# Designing an antibody against Anaerococcus ATP synthase subunit F

The target, ATP synthase subunit F from Anaerococcus: MKAKLISNDPSLNLMFRLGAIETEQVENIEDCLKTFKKSVEDDNLAVLILSKNIYNHISDYVDDYRANASKPLIVVIDG

The starting antibody, with heavy and light variable domains: VH: QVQLVQSGAEVKKPGASVKVSCKASGYGSIYYRINWVRQATGQGLEWMGWMYLNNGETGYAQKFQGRVTMTRNTSISTAYMELSSLRSEDTAVYYCARYNWIITDDTVEYREVWGQGTTVTVSS VL: QSVLTQPPSVSAAPGQKVTISCSGSSSIIASNAVYWYQQLPGTAPKLLIYSNSYRPSGIPDRFSGSKSGTSATLGITGLQTGDEADYYCGTKVVGENSYYVFGGGTKLTVL

Predicted structure:
Amino acid sequence: MKAKLISNDPSLNLMFRLGAIETEQVENIEDCLKTFKKSVEDDNLAVLILSKNIYNHISDYVDDYRANASKPLIVVIDG
Amino acid sequence: QVQLVQSGAEVKKPGASVKVSCKASGYGSIYYRINWVRQATGQGLEWMGWMYLNNGETGYAQKFQGRVTMTRNTSISTAYMELSSLRSEDTAVYYCARYNWIITDDTVEYREVWGQGTTVTVSS
Amino acid sequence: QSVLTQPPSVSAAPGQKVTISCSGSSSIIASNAVYWYQQLPGTAPKLLIYSNSYRPSGIPDRFSGSKSGTSATLGITGLQTGDEADYYCGTKVVGENSYYVFGGGTKLTVL
């Protein structure tokens, strides 16, 4: 099972890397959307974790993806 | 390219129901959420809810819970919004709207498409 | 009343700059993306700004958006008589049951 975090917070990303979870640092909405799209296209990814701050700005795209696809599991966390 | 074409104006009496249609054209249109927004004369915009054409999932604004029903006919790519127990304050222009993201290696685009609006007049 | 507060009207002369504010709680404005719409008389709303500060294709750069704290701002420079319209801010309030909310609108008069 492979998991990934997308976040704009370097401290959060470091914390997850210490837990052996791959992270993607993003700085703006374009990076967020491109990174999300690439991540969900990875057949090996089982869980995609989004910080709340990121999710709030791309939520329409994420929600539409969830409505039309069964994987990965998308989890939103505080941050 | 993508268009939302709504049904024509309606005149209704208090207590009746109205059903407004919104036909979506364009590739992939059944996979996007259709939102409904209304606007009373001289007043602001008010979100009513959304529905996915492909699976029928809905989310209704709390104010309209119990009075609004959103349905679809996927074979003709059409969404419907029905508002029951009409009152004079339901007199408004009713819009359907859709957004989509276009994401490529080079660009990120966000677009919104709005229907032309359907005037519903509730008068005694 | 409206969760998002806008001034009811603003005015300025052609060529000048105007700003329109949109205020709300931190959980509404600070936490969520803000959108701006122009509505010309008799027409459907038209998106001007999405995600706080981005312009859709076809929107001239004299329209700008920004957000700070509990307030978002639409800026319009080089005012033209064709900019006379109603302007709305809006946001998707993300939560367990997400919902959309609009400000009460601001009428811009170009004198």
């Amino acid at each position: 099972m492979k998991a990934k975090l997308i976040s704009n917070d370097p401290s959060l990303n470091l914390m997850f890397r210490l837990g052996a979870i791959e992270t993607e640092q993003v700085e703006n909405i374009e990076d967020c959307l491109k990174t999300f799209k690439k991540s969900v296209e990875d057949d090996n990814l089982a869980v995609l974790i989004l910080s709340k701050n990121i999710y709030n700005h791309i939520s329409d795209y994420v929600d539409d993806y969830r409505a039309n696809a069964s994987k990965p599991l998308i989890v939103v966390i505080d941050g | 390219q993508v268009q939302l074409v709504q049904s024509g104006a309606e005149v209704k009496k208090p207590g009746a129901s109205v059903k407004v249609s919104c036909k979506a054209s364009g590739y992939g249109s059944i996979y996007y959420r259709i939102n409904w927004v209304r606007q009373a004369t001289g007043q602001g915009l008010e979100w009513m809810g959304w529905m996915y054409l492909n699976n029928g999932e809905t989310g209704y604004a709390q104010k309209f819970q119990g009075r609004v029903t959103m349905t679809r006919n996927t074979s003709i790519s059409t969404a419907y919004m029905e508002l029951s127990s009409l009152r004079s304050e339901d007199t408004a222009v009713y819009y359907c709207a859709r957004y989509n993201w276009i994401i490529t290696d080079d660009t990120v685009e966000y677009r919104e498409v709005w229907g032309q609006g359907t005037t519903v007049t509730v008068s005694s | 009343q409206s969760v998002l507060t806008q001034p009811p009207s603003v005015s300025a002369a052609p060529g000048q700059k105007v700003t329109i504010s949109c205020s709300g709680s931190s959980s509404i404005i600070a936490s969520n993306a803000v959108y701006w719409y122009q509505q010309l008389p008799g027409t459907a709303p038209k998106l001007l700004i999405y995600s706080n500060s981005y312009r859709p294709s076809g929107i001239p750069d004299r329209f700008s958006g920004s957000k700070s704290g509990t307030s978002a701002t639409l800026g319009i420079t080089g005012l033209q008589t064709g900019d006379e319209a109603d302007y709305y801010c809006g946001t998707k309030v993300v939560g367990e049951n997400s919902y959309y909310v609009f400000g009460g609108g601001t009428k811009l008069t170009v004198l």

The site lay on the target's helices. Ile29, Leu33 and Tyr61 offered a hydrophobic patch beside Lys34 and Lys37, while Asp60, Asp63 and Asp64 formed an acidic stretch leading to Ala67 and Asn68.

Antibody residues are labelled heavy or light, and all others belong to the target. Numbering is sequential along each chain. Every structure and binding effect here was computed and would need confirming by experiment. Each candidate was made from, and compared with, the best design so far, called the working design.

1. Heavy Y31L with heavy W101H weakened the modelled interaction. In CDR-H1, heavy Tyr31 had rested against Asn68, a contact leucine did not keep. In CDR-H3, heavy Trp101 had spanned Ile29, Leu33 and Tyr61, whereas the smaller, more polar histidine missed Ile29. Either loss could have been responsible.

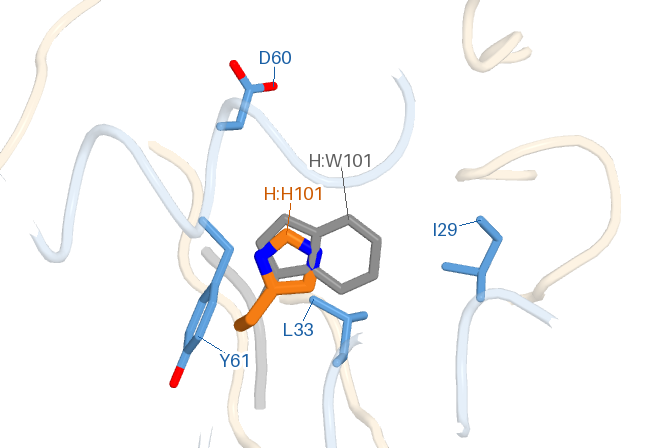
Heavy W101H, with the old side chain in gray, the new one in orange, and target Ile29, Leu33, Asp60 and Tyr61 in blue. Dashes in these pictures mark polar contacts in a single prediction; the text goes by what most predictions agree on, which may be fewer bonds.

2. Heavy I103V with light A33V strengthened the modelled interaction, and this candidate became the working design. Though one carbon smaller, heavy Val103 still lay against Leu33, Lys34, Lys37 and Tyr61. Light Val33 packed against His57, which alanine had only grazed. At Asp60, heavy Trp101 gained packing and heavy Tyr110 a hydrogen bond, while heavy Tyr99 lost its packing. A closer fit may explain the gain, but neither substitution was tested alone.

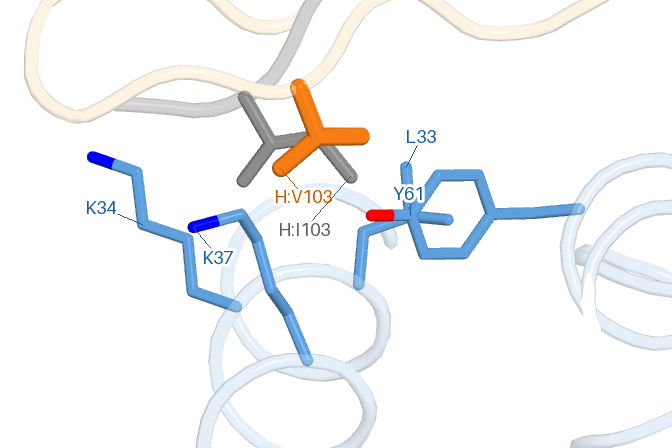
Heavy I103V beside target Leu33, Lys34, Lys37 and Tyr61.

3. With heavy R33F and light Y35D, the modelled interaction became much weaker. Heavy Arg33 formed salt bridges with Asp60 and Asp63 in the working design, while uncharged phenylalanine merely leaned on Asp60. Light Asp35 lost the tyrosine's faint contact with that residue. Removing a positive charge and adding a negative one probably suited this acidic surface poorly.

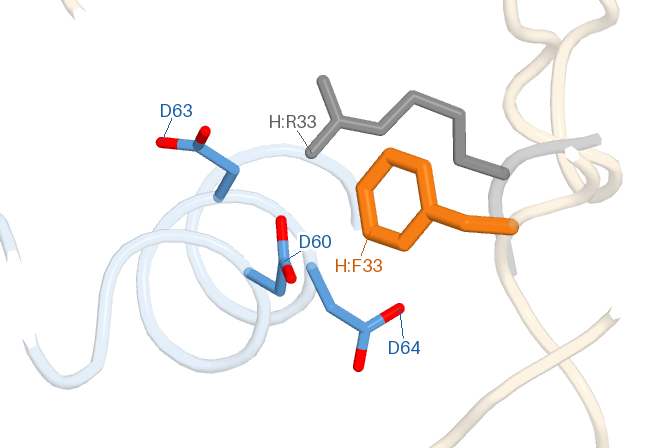
Heavy R33F near target Asp60, Asp63 and Asp64.

4. Pairing heavy R33L with light Y100F greatly weakened the modelled interaction. Leucine gave up the arginine's salt bridges and found no lasting contact in return. Light Phe100, lacking the tyrosine hydroxyl, no longer brushed Asp60. New light-chain contacts with Ile29, Asn56 and His57 did not compensate, and the missing charge was again a likely cause.

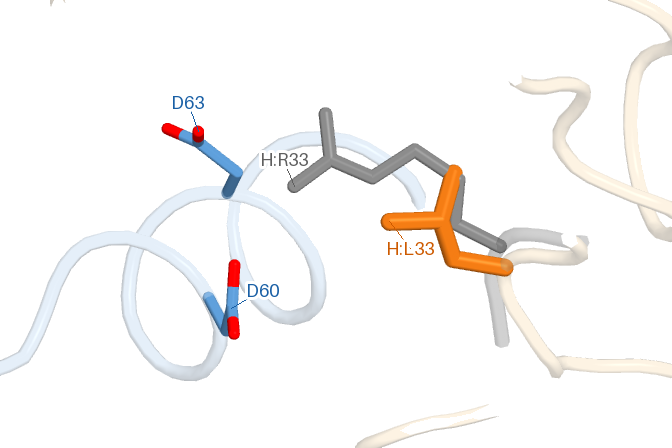
Heavy R33L with target Asp60 and Asp63.

5. The candidate carrying heavy V108H and light K92Y had a far weaker modelled interaction. Light Lys92 had hydrogen-bonded to Ser59 and formed salt bridges with Asp60 and Asp63, while heavy Val108 had lain against Glu30 and Lys34. The antibody now sat differently, with the tyrosine on Ala67 and the histidine on Lys37. Losing the lysine may have released an anchor, although either substitution could have driven the shift.

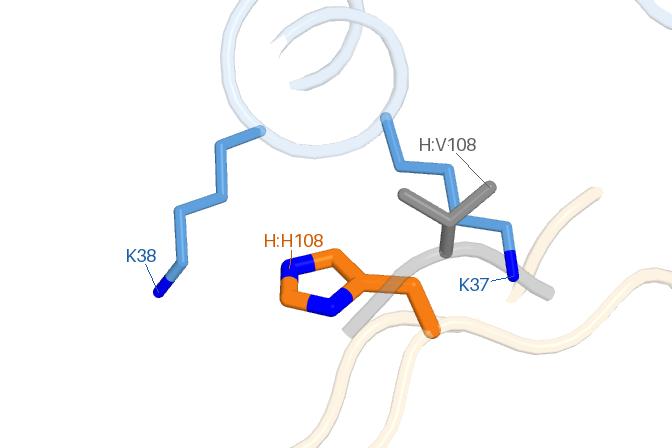
Heavy V108H near target Lys37 and Lys38, with the earlier antibody superimposed on the candidate's pose.

6. Heavy R33F, this time with heavy T104Q, left the modelled interaction much weaker. The arginine had paired with Asp60 and Asp63, whereas the threonine had only skimmed Lys34. This candidate could not be placed reliably on the target, so its contacts were unknown, but the result fitted the earlier losses of heavy Arg33.

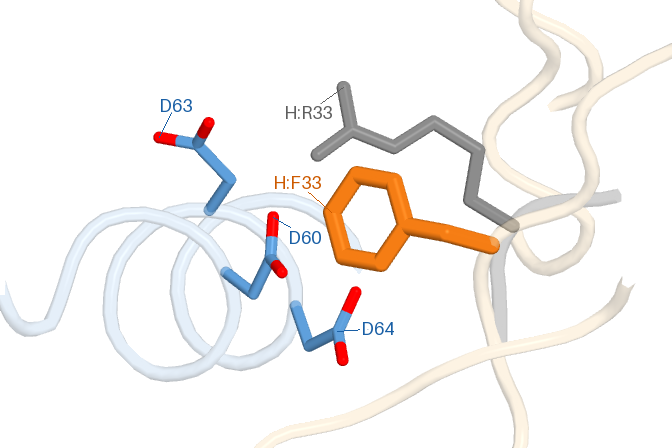
Heavy R33F near target Asp60, Asp63 and Asp64, with the candidate superimposed on the working design's pose.

7. Combining heavy V108K and light V94L sharply weakened the modelled interaction. Heavy Val108 had packed against Glu30 and Lys34, and light Val94 against Tyr55 and Asn56. Larger side chains may have fitted these spaces badly, but no dependable structure of the complex emerged to show it.

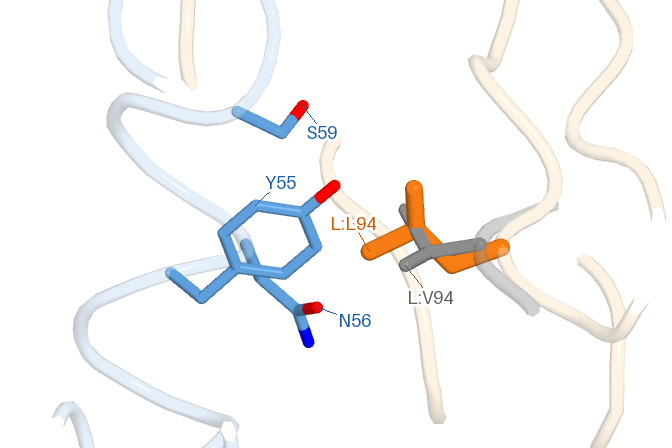
Light V94L beside target Tyr55, Asn56 and Ser59.

8. After heavy Y110F and light Y100T, the modelled interaction was about the same, and neither substitution was kept. Without its hydroxyl, heavy Phe110 lost the hydrogen bond to Asp60 and scarcely reached it. Light Thr100 gave up a marginal contact there too. Heavy Tyr99 gained packing against Asp60, so either it compensated or the lost contacts had contributed little.

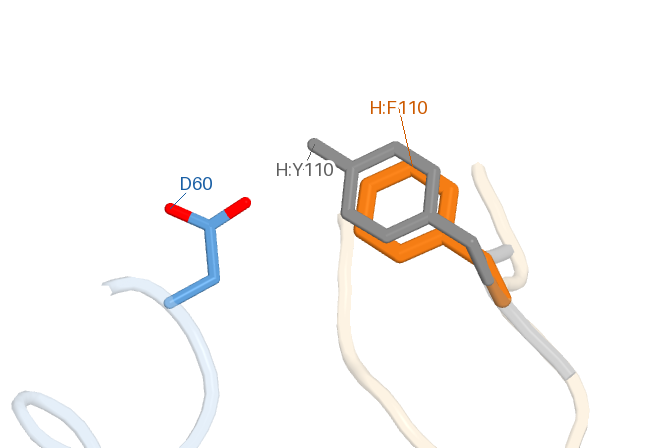
Heavy Y110F next to target Asp60.

9. Light N32E and light S51E left the modelled interaction essentially unchanged, so the working design stood. Light Glu51 packed against Ile29 and His57, which serine had hardly reached, and hydrogen-bonded to His57. Meanwhile, light Glu32 lost a slight contact with Asn56, and heavy Trp101 came away from Asp60. The gains and losses may have cancelled.

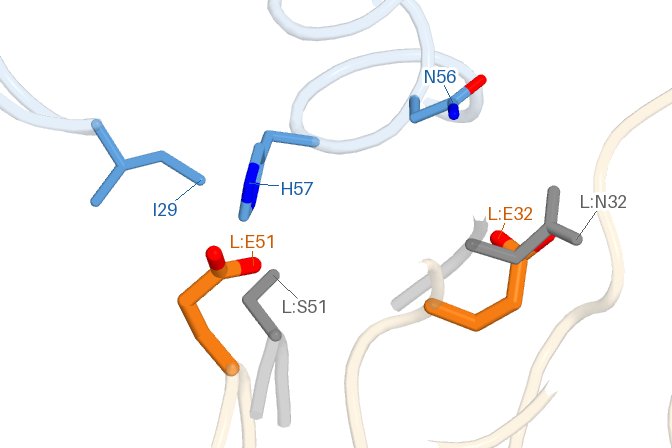
Light S51E and light N32E with target Ile29, Asn56 and His57.

10. Heavy R33Y plus heavy W101F gave a weaker modelled interaction. Tyrosine replaced the arginine's salt bridges with glancing contacts at Asp60 and Asp64. Phenylalanine still covered Ile29, Leu33 and Tyr61, though not Asp60, and heavy Tyr52 lost contacts with Asp63 and Asp64. Since the hydrophobic patch stayed covered, disruption along the acidic stretch seemed the likelier cause.

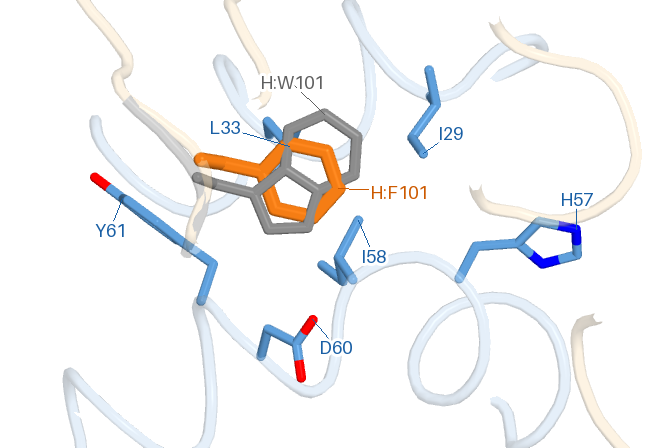
Heavy W101F among target Ile29, Leu33, His57, Ile58, Asp60 and Tyr61.

11. With heavy Y32H and heavy E112A, the modelled interaction grew stronger, and both entered the working design. Histidine kept the tyrosine's packing against Asp64 and added a hydrogen bond to it. Heavy position 112 had no lasting target contact before or after, but removing its negative charge may have eased longer-range repulsion. Either substitution could have supplied the gain, which came even though heavy Arg33 lost its salt bridge to Asp60, keeping the one to Asp63.

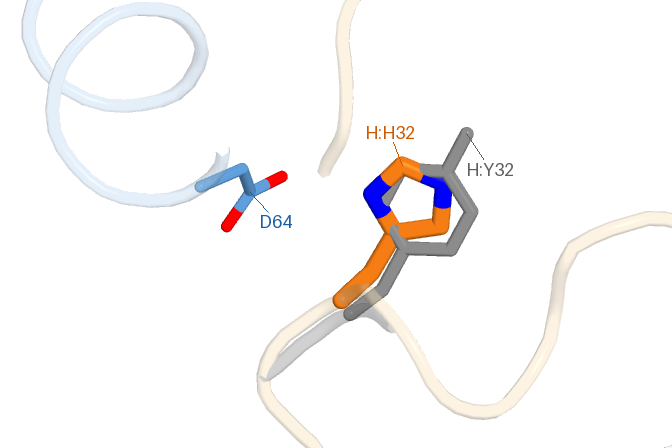
Heavy Y32H beside target Asp64.

12. Introducing heavy Y31D and light S51R made the modelled interaction weaker. Heavy Asp31 retained a hydrogen bond from its backbone to Asn68 but lost the ring's packing. Light Arg51 reached further than serine, hydrogen-bonding to His57 and the backbone of Glu30. Elsewhere, heavy Asn54 lost its bond to Asn68, heavy Trp101 left Ile29, and heavy Val103 left Leu33. These losses apparently outweighed the new bonds.

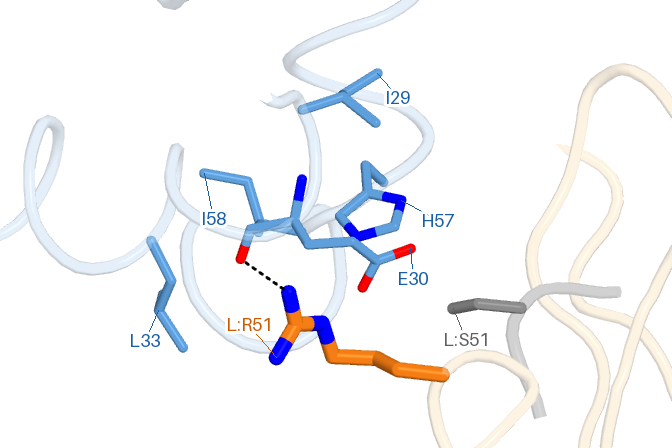
Light S51R near target Ile29, Glu30, Leu33, His57 and Ile58.

13. Heavy N55Q with heavy Y99G made no appreciable difference to the modelled interaction, and the pair was not carried forward. Glutamine preserved the asparagine's hydrogen bond to the backbone of Ala67, as a similar amide might. Heavy Tyr99 had only grazed Asp60, as did glycine, which may explain why a whole ring could be spared.

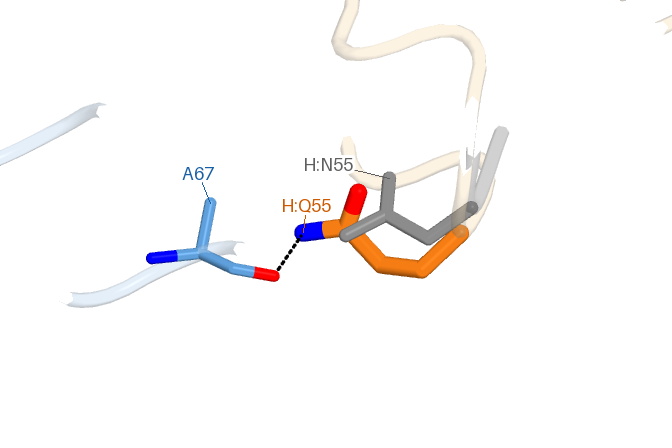
Heavy N55Q next to target Ala67.

14. The substitutions heavy H32E and light N32Q weakened the modelled interaction. Heavy Glu32 lost the histidine's hydrogen bond and close packing at Asp64, plausibly because the two carboxylates repelled each other. Light Gln32 brushed Asn56 much as asparagine had. That pointed toward the heavy substitution, and a restored salt bridge from heavy Arg33 to Asp60 did not make up the difference.

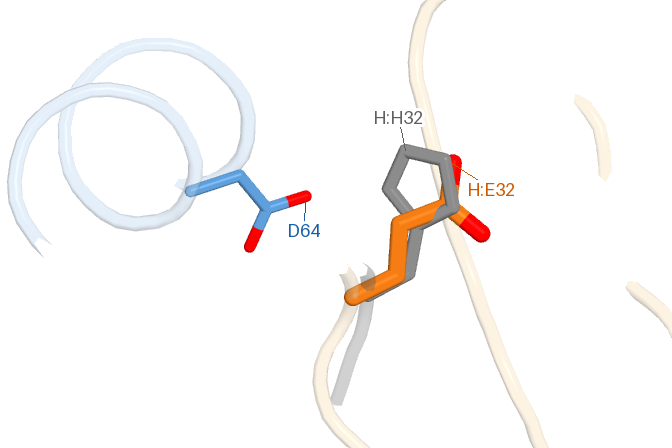
Heavy H32E with target Asp64.

15. Heavy N100R together with heavy Y110R produced a far weaker modelled interaction. Heavy Arg110 exchanged the tyrosine's hydrogen bond and packing at Asp60 for a salt bridge. Heavy Arg100 found no stable partner where asparagine had skimmed Asp64, and heavy Trp101 lost its packing against Asp60. The contacts did not readily explain so large a drop, though two bulky charged side chains may have been hard for CDR-H3 to accommodate.

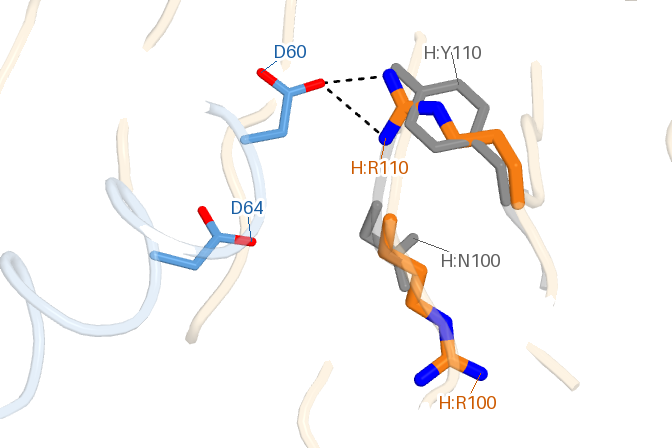
Heavy Y110R and heavy N100R near target Asp60 and Asp64.

The best design overall was candidate 11, which carried heavy Y32H, heavy I103V, heavy E112A and light A33V. Its modelled interaction was far stronger than the starting antibody's, and its interface was predicted with confidence.

Its sequence: VH: QVQLVQSGAEVKKPGASVKVSCKASGYGSIYHRINWVRQATGQGLEWMGWMYLNNGETGYAQKFQGRVTMTRNTSISTAYMELSSLRSEDTAVYYCARYNWIVTDDTVEYRAVWGQGTTVTVSS VL: QSVLTQPPSVSAAPGQKVTISCSGSSSIIASNVVYWYQQLPGTAPKLLIYSNSYRPSGIPDRFSGSKSGTSATLGITGLQTGDEADYYCGTKVVGENSYYVFGGGTKLTVL

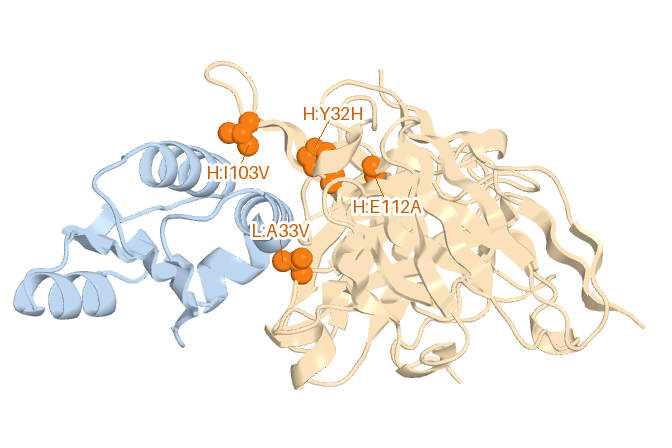
The final complex, with the target in pale blue, the antibody in pale orange, and side chains that differ from the start as orange spheres.

Along the target's acidic stretch, the predictions favored positive charges in particular places: heavy Arg33 facing Asp63, and light Lys92 facing Asp60 and Asp63. Every candidate that replaced either fared worse, though always with a second substitution. Nearby, they favored side chains that both packed and hydrogen-bonded, with heavy His32 and heavy Tyr52 at Asp64, along with the ring of heavy Tyr31 against Asn68.

On the hydrophobic patch, the favored arrangement was a broad aromatic side chain at heavy 101 with a compact valine at heavy 103. Further valines at heavy 108, light 33 and light 94 supplied the surrounding packing. Heavy positions 55 and 99 tolerated the changes tried, and heavy 110 tolerated phenylalanine.

The predictions argued against candidates with acids at heavy 31, heavy 32 or light 35, larger residues at heavy 108 and light 94, or paired arginines at heavy 100 and 110. Above all, they favored keeping the well-placed charges and close packing, whose loss a new hydrogen bond or salt bridge did not reliably repay.